User: One valine on a helix of my target, a Burkholderiaceae lipoprotein, lies among side chains from three helices of an 88-residue minibinder.

Target: MSRMTHILIFGISIFLATSKAFAIDTSAYDQCMLQVLRTSRSEAATHLMQRSCYALYQNGPLLLPREQAYHSCILQSLPWVKEPSAIVQIVSICSRQRQM

Starting binder: MSKSSQQQAQEEIIDELADEFMEYLDDDELDEMIEQMVEEVKQSELSEEMKQLGQEFKEVLSSGSASSSQLKQALMKAFSAYFKYLNQ

Expert: That is the target's Val88, flanked by Pro84 and Val91, with charged residues such as Arg51 and Arg96 farther out. All structures and binding effects here are computed predictions, not measurements. Each round edits the best design so far and is compared with it.

User: How would isoleucine 13 to methionine change the binder's interaction with the target?

Expert: It is predicted to weaken it greatly. Ile13, on the binder's first helix, rests against target Tyr70, Ser95 and Arg98. The variant has no reliable pose, so perhaps flexible methionine cannot replace that compact, branched shape.

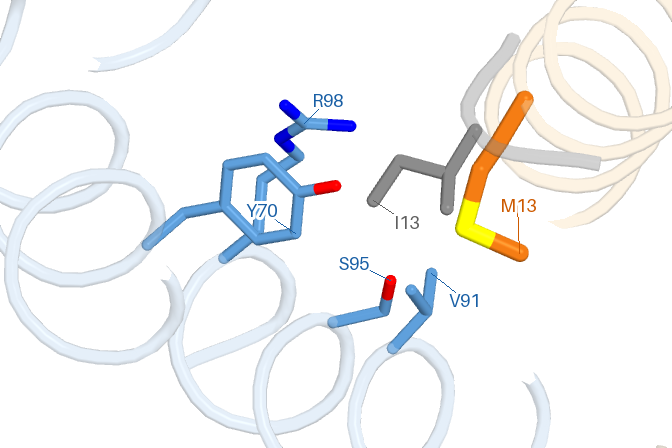
Isoleucine 13 to methionine near target Tyr70, Val91, Ser95 and Arg98, with the old side chain gray, the new orange and the target blue. Throughout, dashed lines are the polar contacts of just the one model drawn; the discussion ignores those that don't recur across predictions.

User: Do glutamate 16 to histidine, phenylalanine 21 to glutamate, leucine 25 to methionine and leucine 86 to tyrosine weaken the interaction?

Expert: Yes, severely in the prediction, which finds no dependable placement. The edits remove binder Glu16's salt bridge to target Arg51 and put a charge where Phe21 covered target Ala44, Pro84, Ile87 and Val88. Either could hurt, as could disturbing the leucines beside target Pro84 and Gln89.

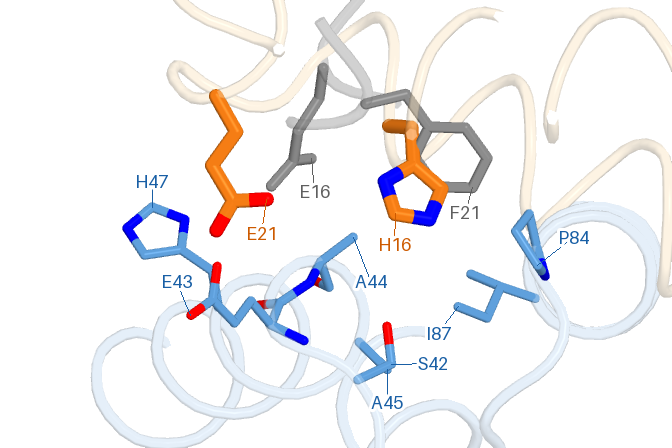
Phenylalanine 21 to glutamate and glutamate 16 to histidine, overlaid on the earlier pose near target Ala44, His47, Pro84 and Ile87.

User: My colleague thinks phenylalanine 21 to leucine with glutamine 36 to arginine binds more poorly. Is that true?

Expert: No, predicted binding is much stronger, and both edits carry forward. On the binder's second helix, Arg36 trades a hydrogen bond to target Ser85 for a salt bridge with Glu83. Leu21 only grazes target Ala44 and Val88, covering less than the ring did, so the contacts don't fully explain the gain.

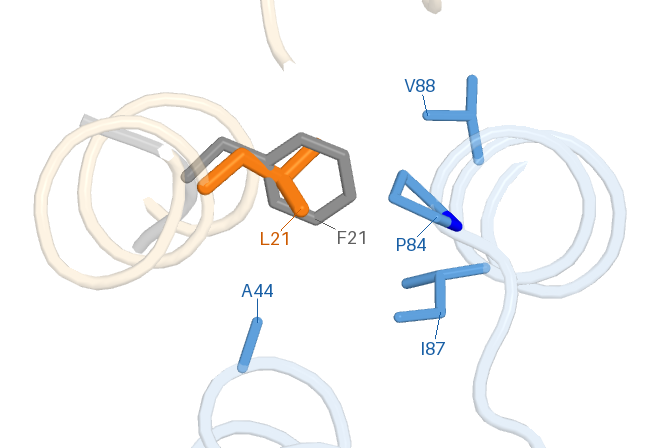
Phenylalanine 21 to leucine beside target Ala44, Pro84, Ile87 and Val88.

User: What would serine 5 to glutamine, tyrosine 24 to histidine, tyrosine 82 to asparagine and asparagine 87 to tryptophan do?

Expert: They are expected to weaken binding. Binder His24 adds a hydrogen bond to target Glu43, and Trp87 reaches Ser92, Ser95 and Gln99. But binder position 5 loses its bond to target Arg66, and Asn82 gives up tyrosine's hold on Gln89 and most of Val88. Those losses may outweigh the gains.

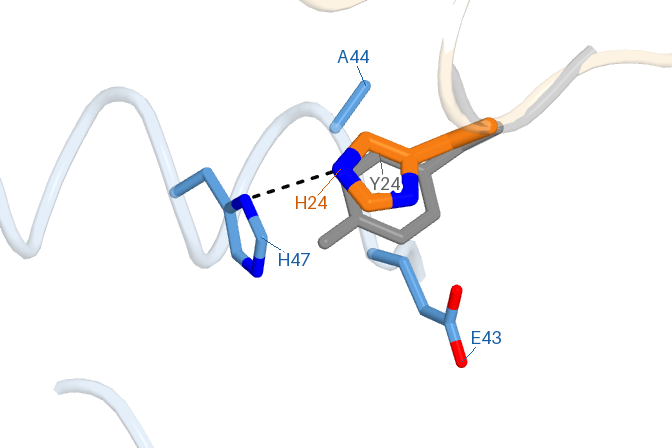
Tyrosine 24 to histidine beside target Glu43, Ala44 and His47.

User: Is the interaction weakened by isoleucine 13 to valine, leucine 21 to methionine, methionine 33 to phenylalanine and phenylalanine 79 to leucine?

Expert: Yes, the computed interaction is far weaker, with no trustworthy pose. All stay hydrophobic, but they reshape the surfaces meeting target Tyr70, Pro84 and Val88, suggesting that fit matters beyond greasiness.

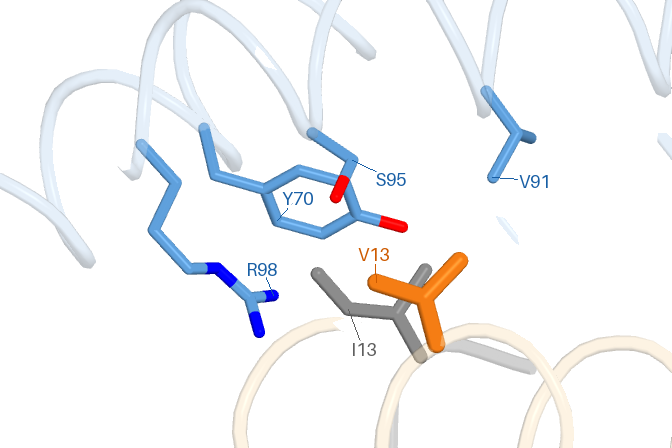
Isoleucine 13 to valine near target Tyr70, Val91, Ser95 and Arg98.

User: Is my colleague right that serine 5 to glutamine with arginine 36 to proline binds less well?

Expert: No, predicted binding is comparable, and the edits are set aside. The binder loses its hydrogen bond to target Arg66 and its salt bridge to Glu83, while its Met1 settles against Arg66. The bridge therefore seems dispensable, even though helices usually tolerate proline poorly.

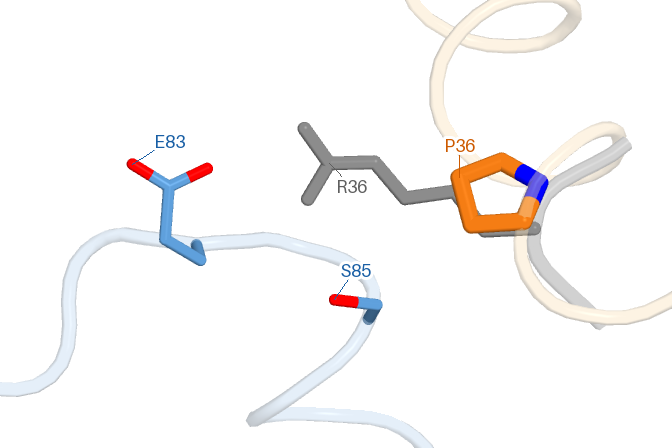
Arginine 36 to proline near target Glu83 and Ser85.

User: How would glutamate 20 to arginine and tyrosine 24 to leucine affect things?

Expert: They would weaken predicted binding sharply, leaving the pose uncertain. Binder Glu20 paired with target Arg51, which arginine would probably repel. Leucine also lacks the ring that lay along target Glu43, Ala44 and His47 and hydrogen-bonded to that histidine.

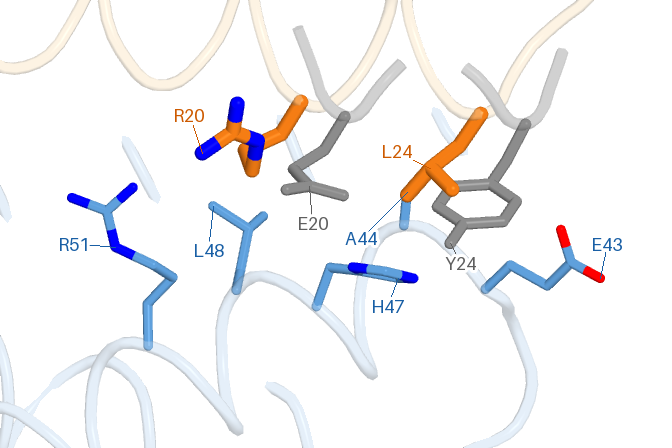
Glutamate 20 to arginine and tyrosine 24 to leucine near target Glu43, Ala44, His47, Leu48 and Arg51.

User: Does isoleucine 13 to phenylalanine weaken the interaction?

Expert: Yes, the modelled loss is large, and no convincing complex forms. The ring may crowd target Tyr70 and Ser95. With methionine also faring badly alone, this spot appears selective for isoleucine's shape.

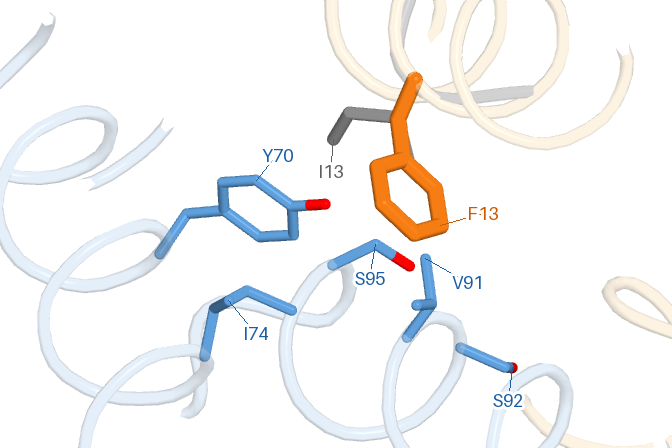
Isoleucine 13 to phenylalanine, overlaid on the earlier pose near target Tyr70, Ile74, Val91, Ser92 and Ser95.

User: My colleague expects poorer binding from glutamate 16 to tryptophan with arginine 36 to valine. Do you agree?

Expert: Yes, it is predicted to be far poorer, without a settled pose. The salt bridges to target Arg51 and Glu83 both go. Since the latter seemed dispensable earlier, I suspect the bulky, uncharged tryptophan beside target Leu48 and Arg51, though it isn't isolated.

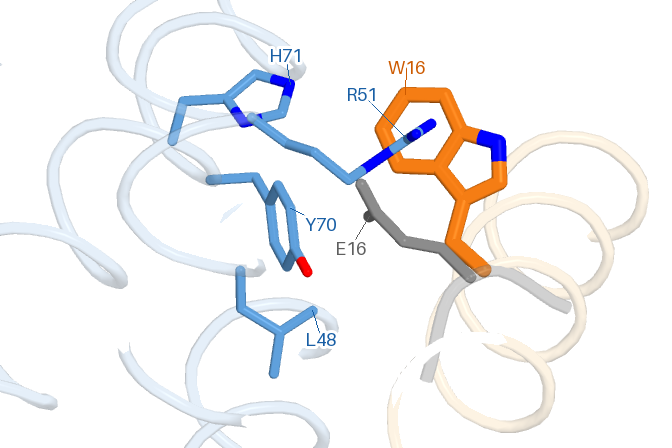
Glutamate 16 to tryptophan near target Leu48, Arg51, Tyr70 and His71.

User: How would leucine 21 to valine and tyrosine 24 to phenylalanine change binding?

Expert: Computed binding falls steeply. Shorter Val21 loses even light contact with target Ala44 and Val88. Binder Phe24 keeps tyrosine's neighbours but cannot hydrogen-bond to target His47, and binder Tyr82 loses its bond to target Gln89. These modest changes only partly explain so large a drop.

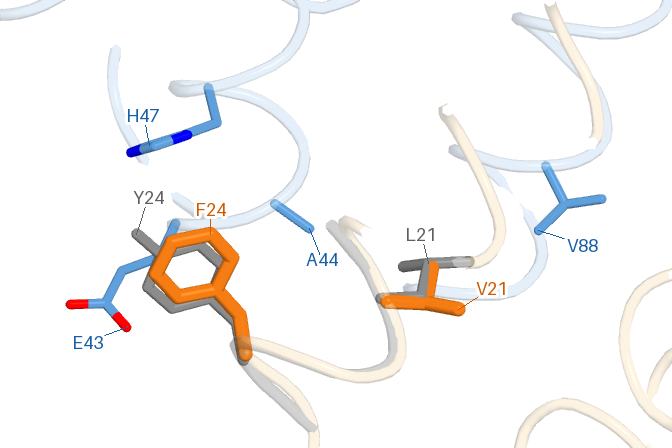
Tyrosine 24 to phenylalanine and leucine 21 to valine near target Glu43, Ala44, His47 and Val88.

User: Does leucine 86 to methionine weaken the interaction?

Expert: No, the predicted interaction tightens, and Met86 is kept. On the binder's fourth helix, leucine touched target Gln89; methionine also reaches Ser92 and Ile93, with a backbone hydrogen bond to Arg96. Its longer, flexible chain probably fits this surface better, even though binder Glu40 and Tyr82 lose hydrogen bonds to target Gln89.

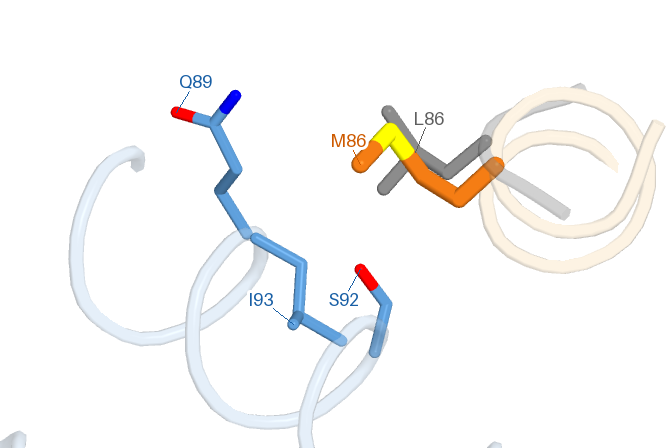
Leucine 86 to methionine beside target Gln89, Ser92 and Ile93.

User: Would leucine 17 to phenylalanine, glutamate 20 to methionine, phenylalanine 79 to aspartate and tyrosine 82 to phenylalanine bind more poorly, as my colleague thinks?

Expert: Yes, far more poorly by prediction, with no credible arrangement. Binder Leu17, Phe79 and Tyr82 all met target Val88. Aspartate against that nonpolar residue is a plausible culprit, but so are extra bulk at 17 and the lost salt bridge from 20 to target Arg51.

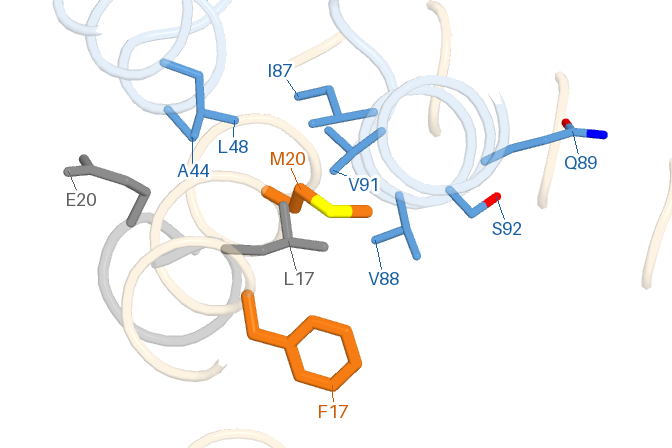
Glutamate 20 to methionine and leucine 17 to phenylalanine, overlaid on the earlier pose near target Ala44, Leu48, Val88 and Val91.

User: What would glutamate 12 to tryptophan, glutamate 40 to histidine, phenylalanine 79 to glutamine and methionine 86 to asparagine do?

Expert: They are expected to weaken binding greatly, and the pose becomes unreliable. Binder Glu12's salt bridge to target Arg98 goes, while polar amides replace hydrophobic side chains against target Val88 and Ile93. Blame can't be assigned to one edit.

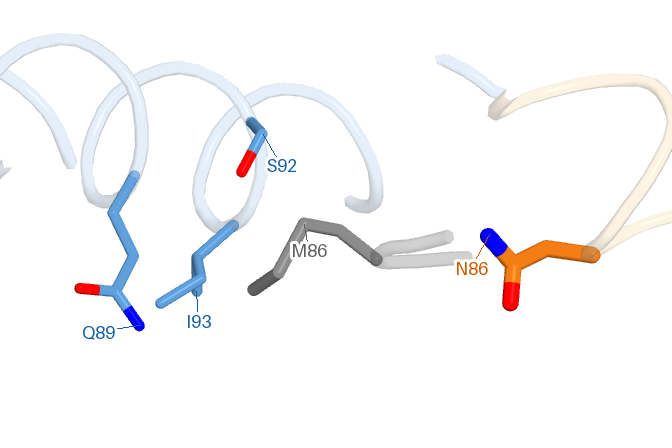
Methionine 86 to asparagine, overlaid on the earlier pose near target Gln89, Ser92 and Ile93.

User: Do glutamate 20 to isoleucine, tyrosine 24 to histidine, methionine 37 to leucine and serine 68 to aspartate weaken the interaction?

Expert: No, it tightens in the prediction, and all four carry forward. Binder Ile20 gives up the salt bridge but lies against target Ala44, His47, Leu48 and Arg51. Binder His24 preserves tyrosine's contacts, including the hydrogen bond to target His47. Leu37 adds target Ser85 to its Val88 contact, while Asp68 makes no lasting contact. Better packing may explain the shared gain.

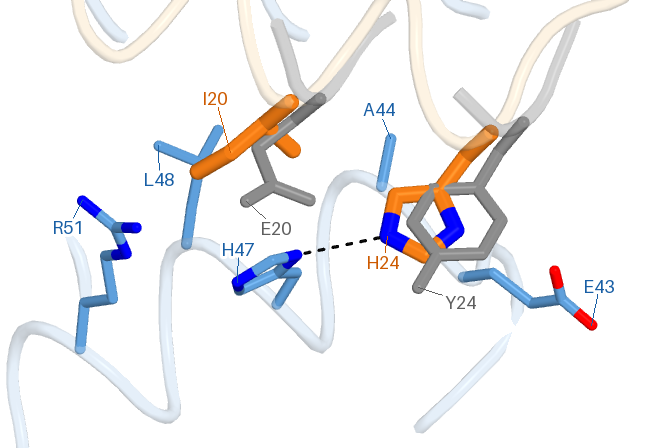
Glutamate 20 to isoleucine and tyrosine 24 to histidine beside target Glu43, Ala44, His47, Leu48 and Arg51.

User: My colleague says glutamine 6 to tyrosine with phenylalanine 83 to tyrosine binds more poorly. What is your view?

Expert: The prediction agrees: much more poorly, with no clear pose. Binder Gln6 only brushed target Gln99, whereas Phe83 sat against target Val91 and Ser92. Burying a hydroxyl there could be costly, though the new ring at 6 may contribute.

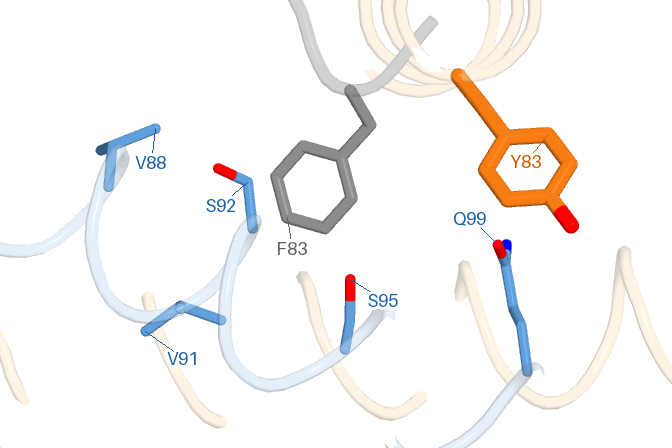
Phenylalanine 83 to tyrosine, overlaid on the earlier pose near target Val88, Val91, Ser92, Ser95 and Gln99.

User: How would serine 5 to leucine, glutamine 6 to valine, alanine 9 to glutamate and arginine 36 to lysine change the interaction?

Expert: They likely wouldn't change predicted binding, so none is kept. Binder Lys36 preserves the bridge to target Glu83, and Leu5 leans on target Arg66, which Val6 skims. Binder Glu9 forms salt bridges with target Arg66 and Arg98, but nearby target Glu67 may repel it enough to cancel the benefit.

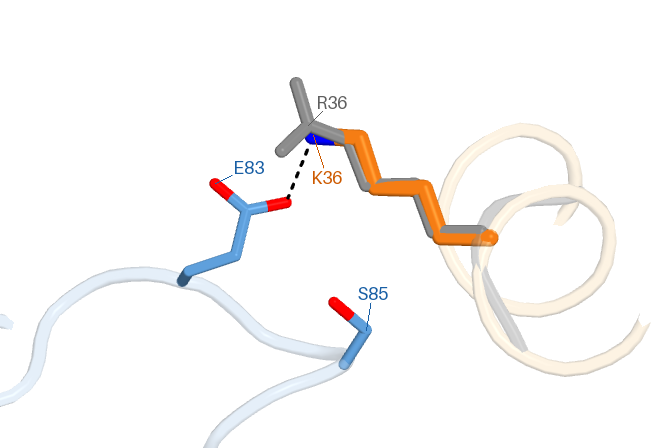
Arginine 36 to lysine beside target Glu83 and Ser85.

User: Does isoleucine 20 to threonine weaken the interaction?

Expert: No, the modelled interaction is essentially unaffected, and isoleucine stays. Threonine, similarly branched, still meets target Ala44, His47 and Leu48, though not Arg51. Binder His24 loses its hydrogen bond to target His47, while binder Glu16 regains contact with target Leu48, perhaps compensating.

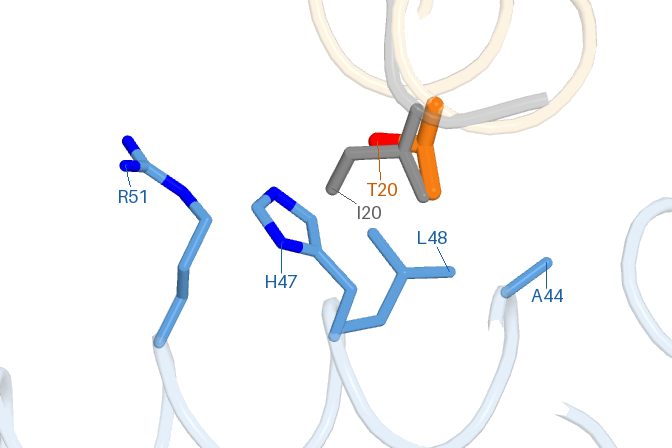
Isoleucine 20 to threonine beside target Ala44, His47, Leu48 and Arg51.

User: Which design is best overall, and what does this target want?

Expert: The best carries Ile20, Leu21, His24, Arg36, Leu37, Asp68 and Met86. It is predicted to bind far better than the start, with a confidently modelled interface.

Final binder: MSKSSQQQAQEEIIDELADILMEHLDDDELDEMIERLVEEVKQSELSEEMKQLGQEFKEVLSSGSASDSQLKQALMKAFSAYFKYMNQ

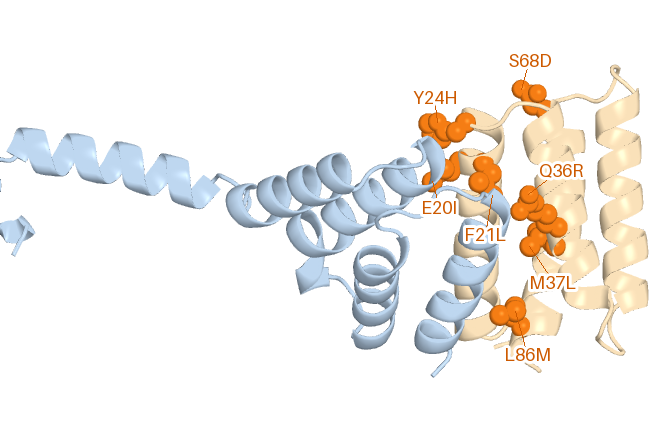
The final complex, with the target pale blue, the binder pale orange and side chains differing from the start as orange spheres.

The predictions favor a close hydrophobic fit over target Pro84, Val88 and Val91, supplied by binder Leu17, Leu25, Met33, Leu37, Phe79, Tyr82 and Phe83. The clearest preferences, from single edits, are binder Ile13 against target Tyr70 and Ser95, and Met86 reaching target Ser92 and Ile93.

Near target His47, they favor a compact, branched side chain at binder position 20 and a polar ring at 24. Grouped edits also support leucine at 21 and glutamate at 16, facing target Arg51. Position 36 is tolerant, and extra salt bridges near the binder's N-terminus bring no evident gain.

They argue against methionine or phenylalanine at binder position 13 and, less certainly, against a positive charge facing target Arg51 or charged and small polar side chains around target Val88.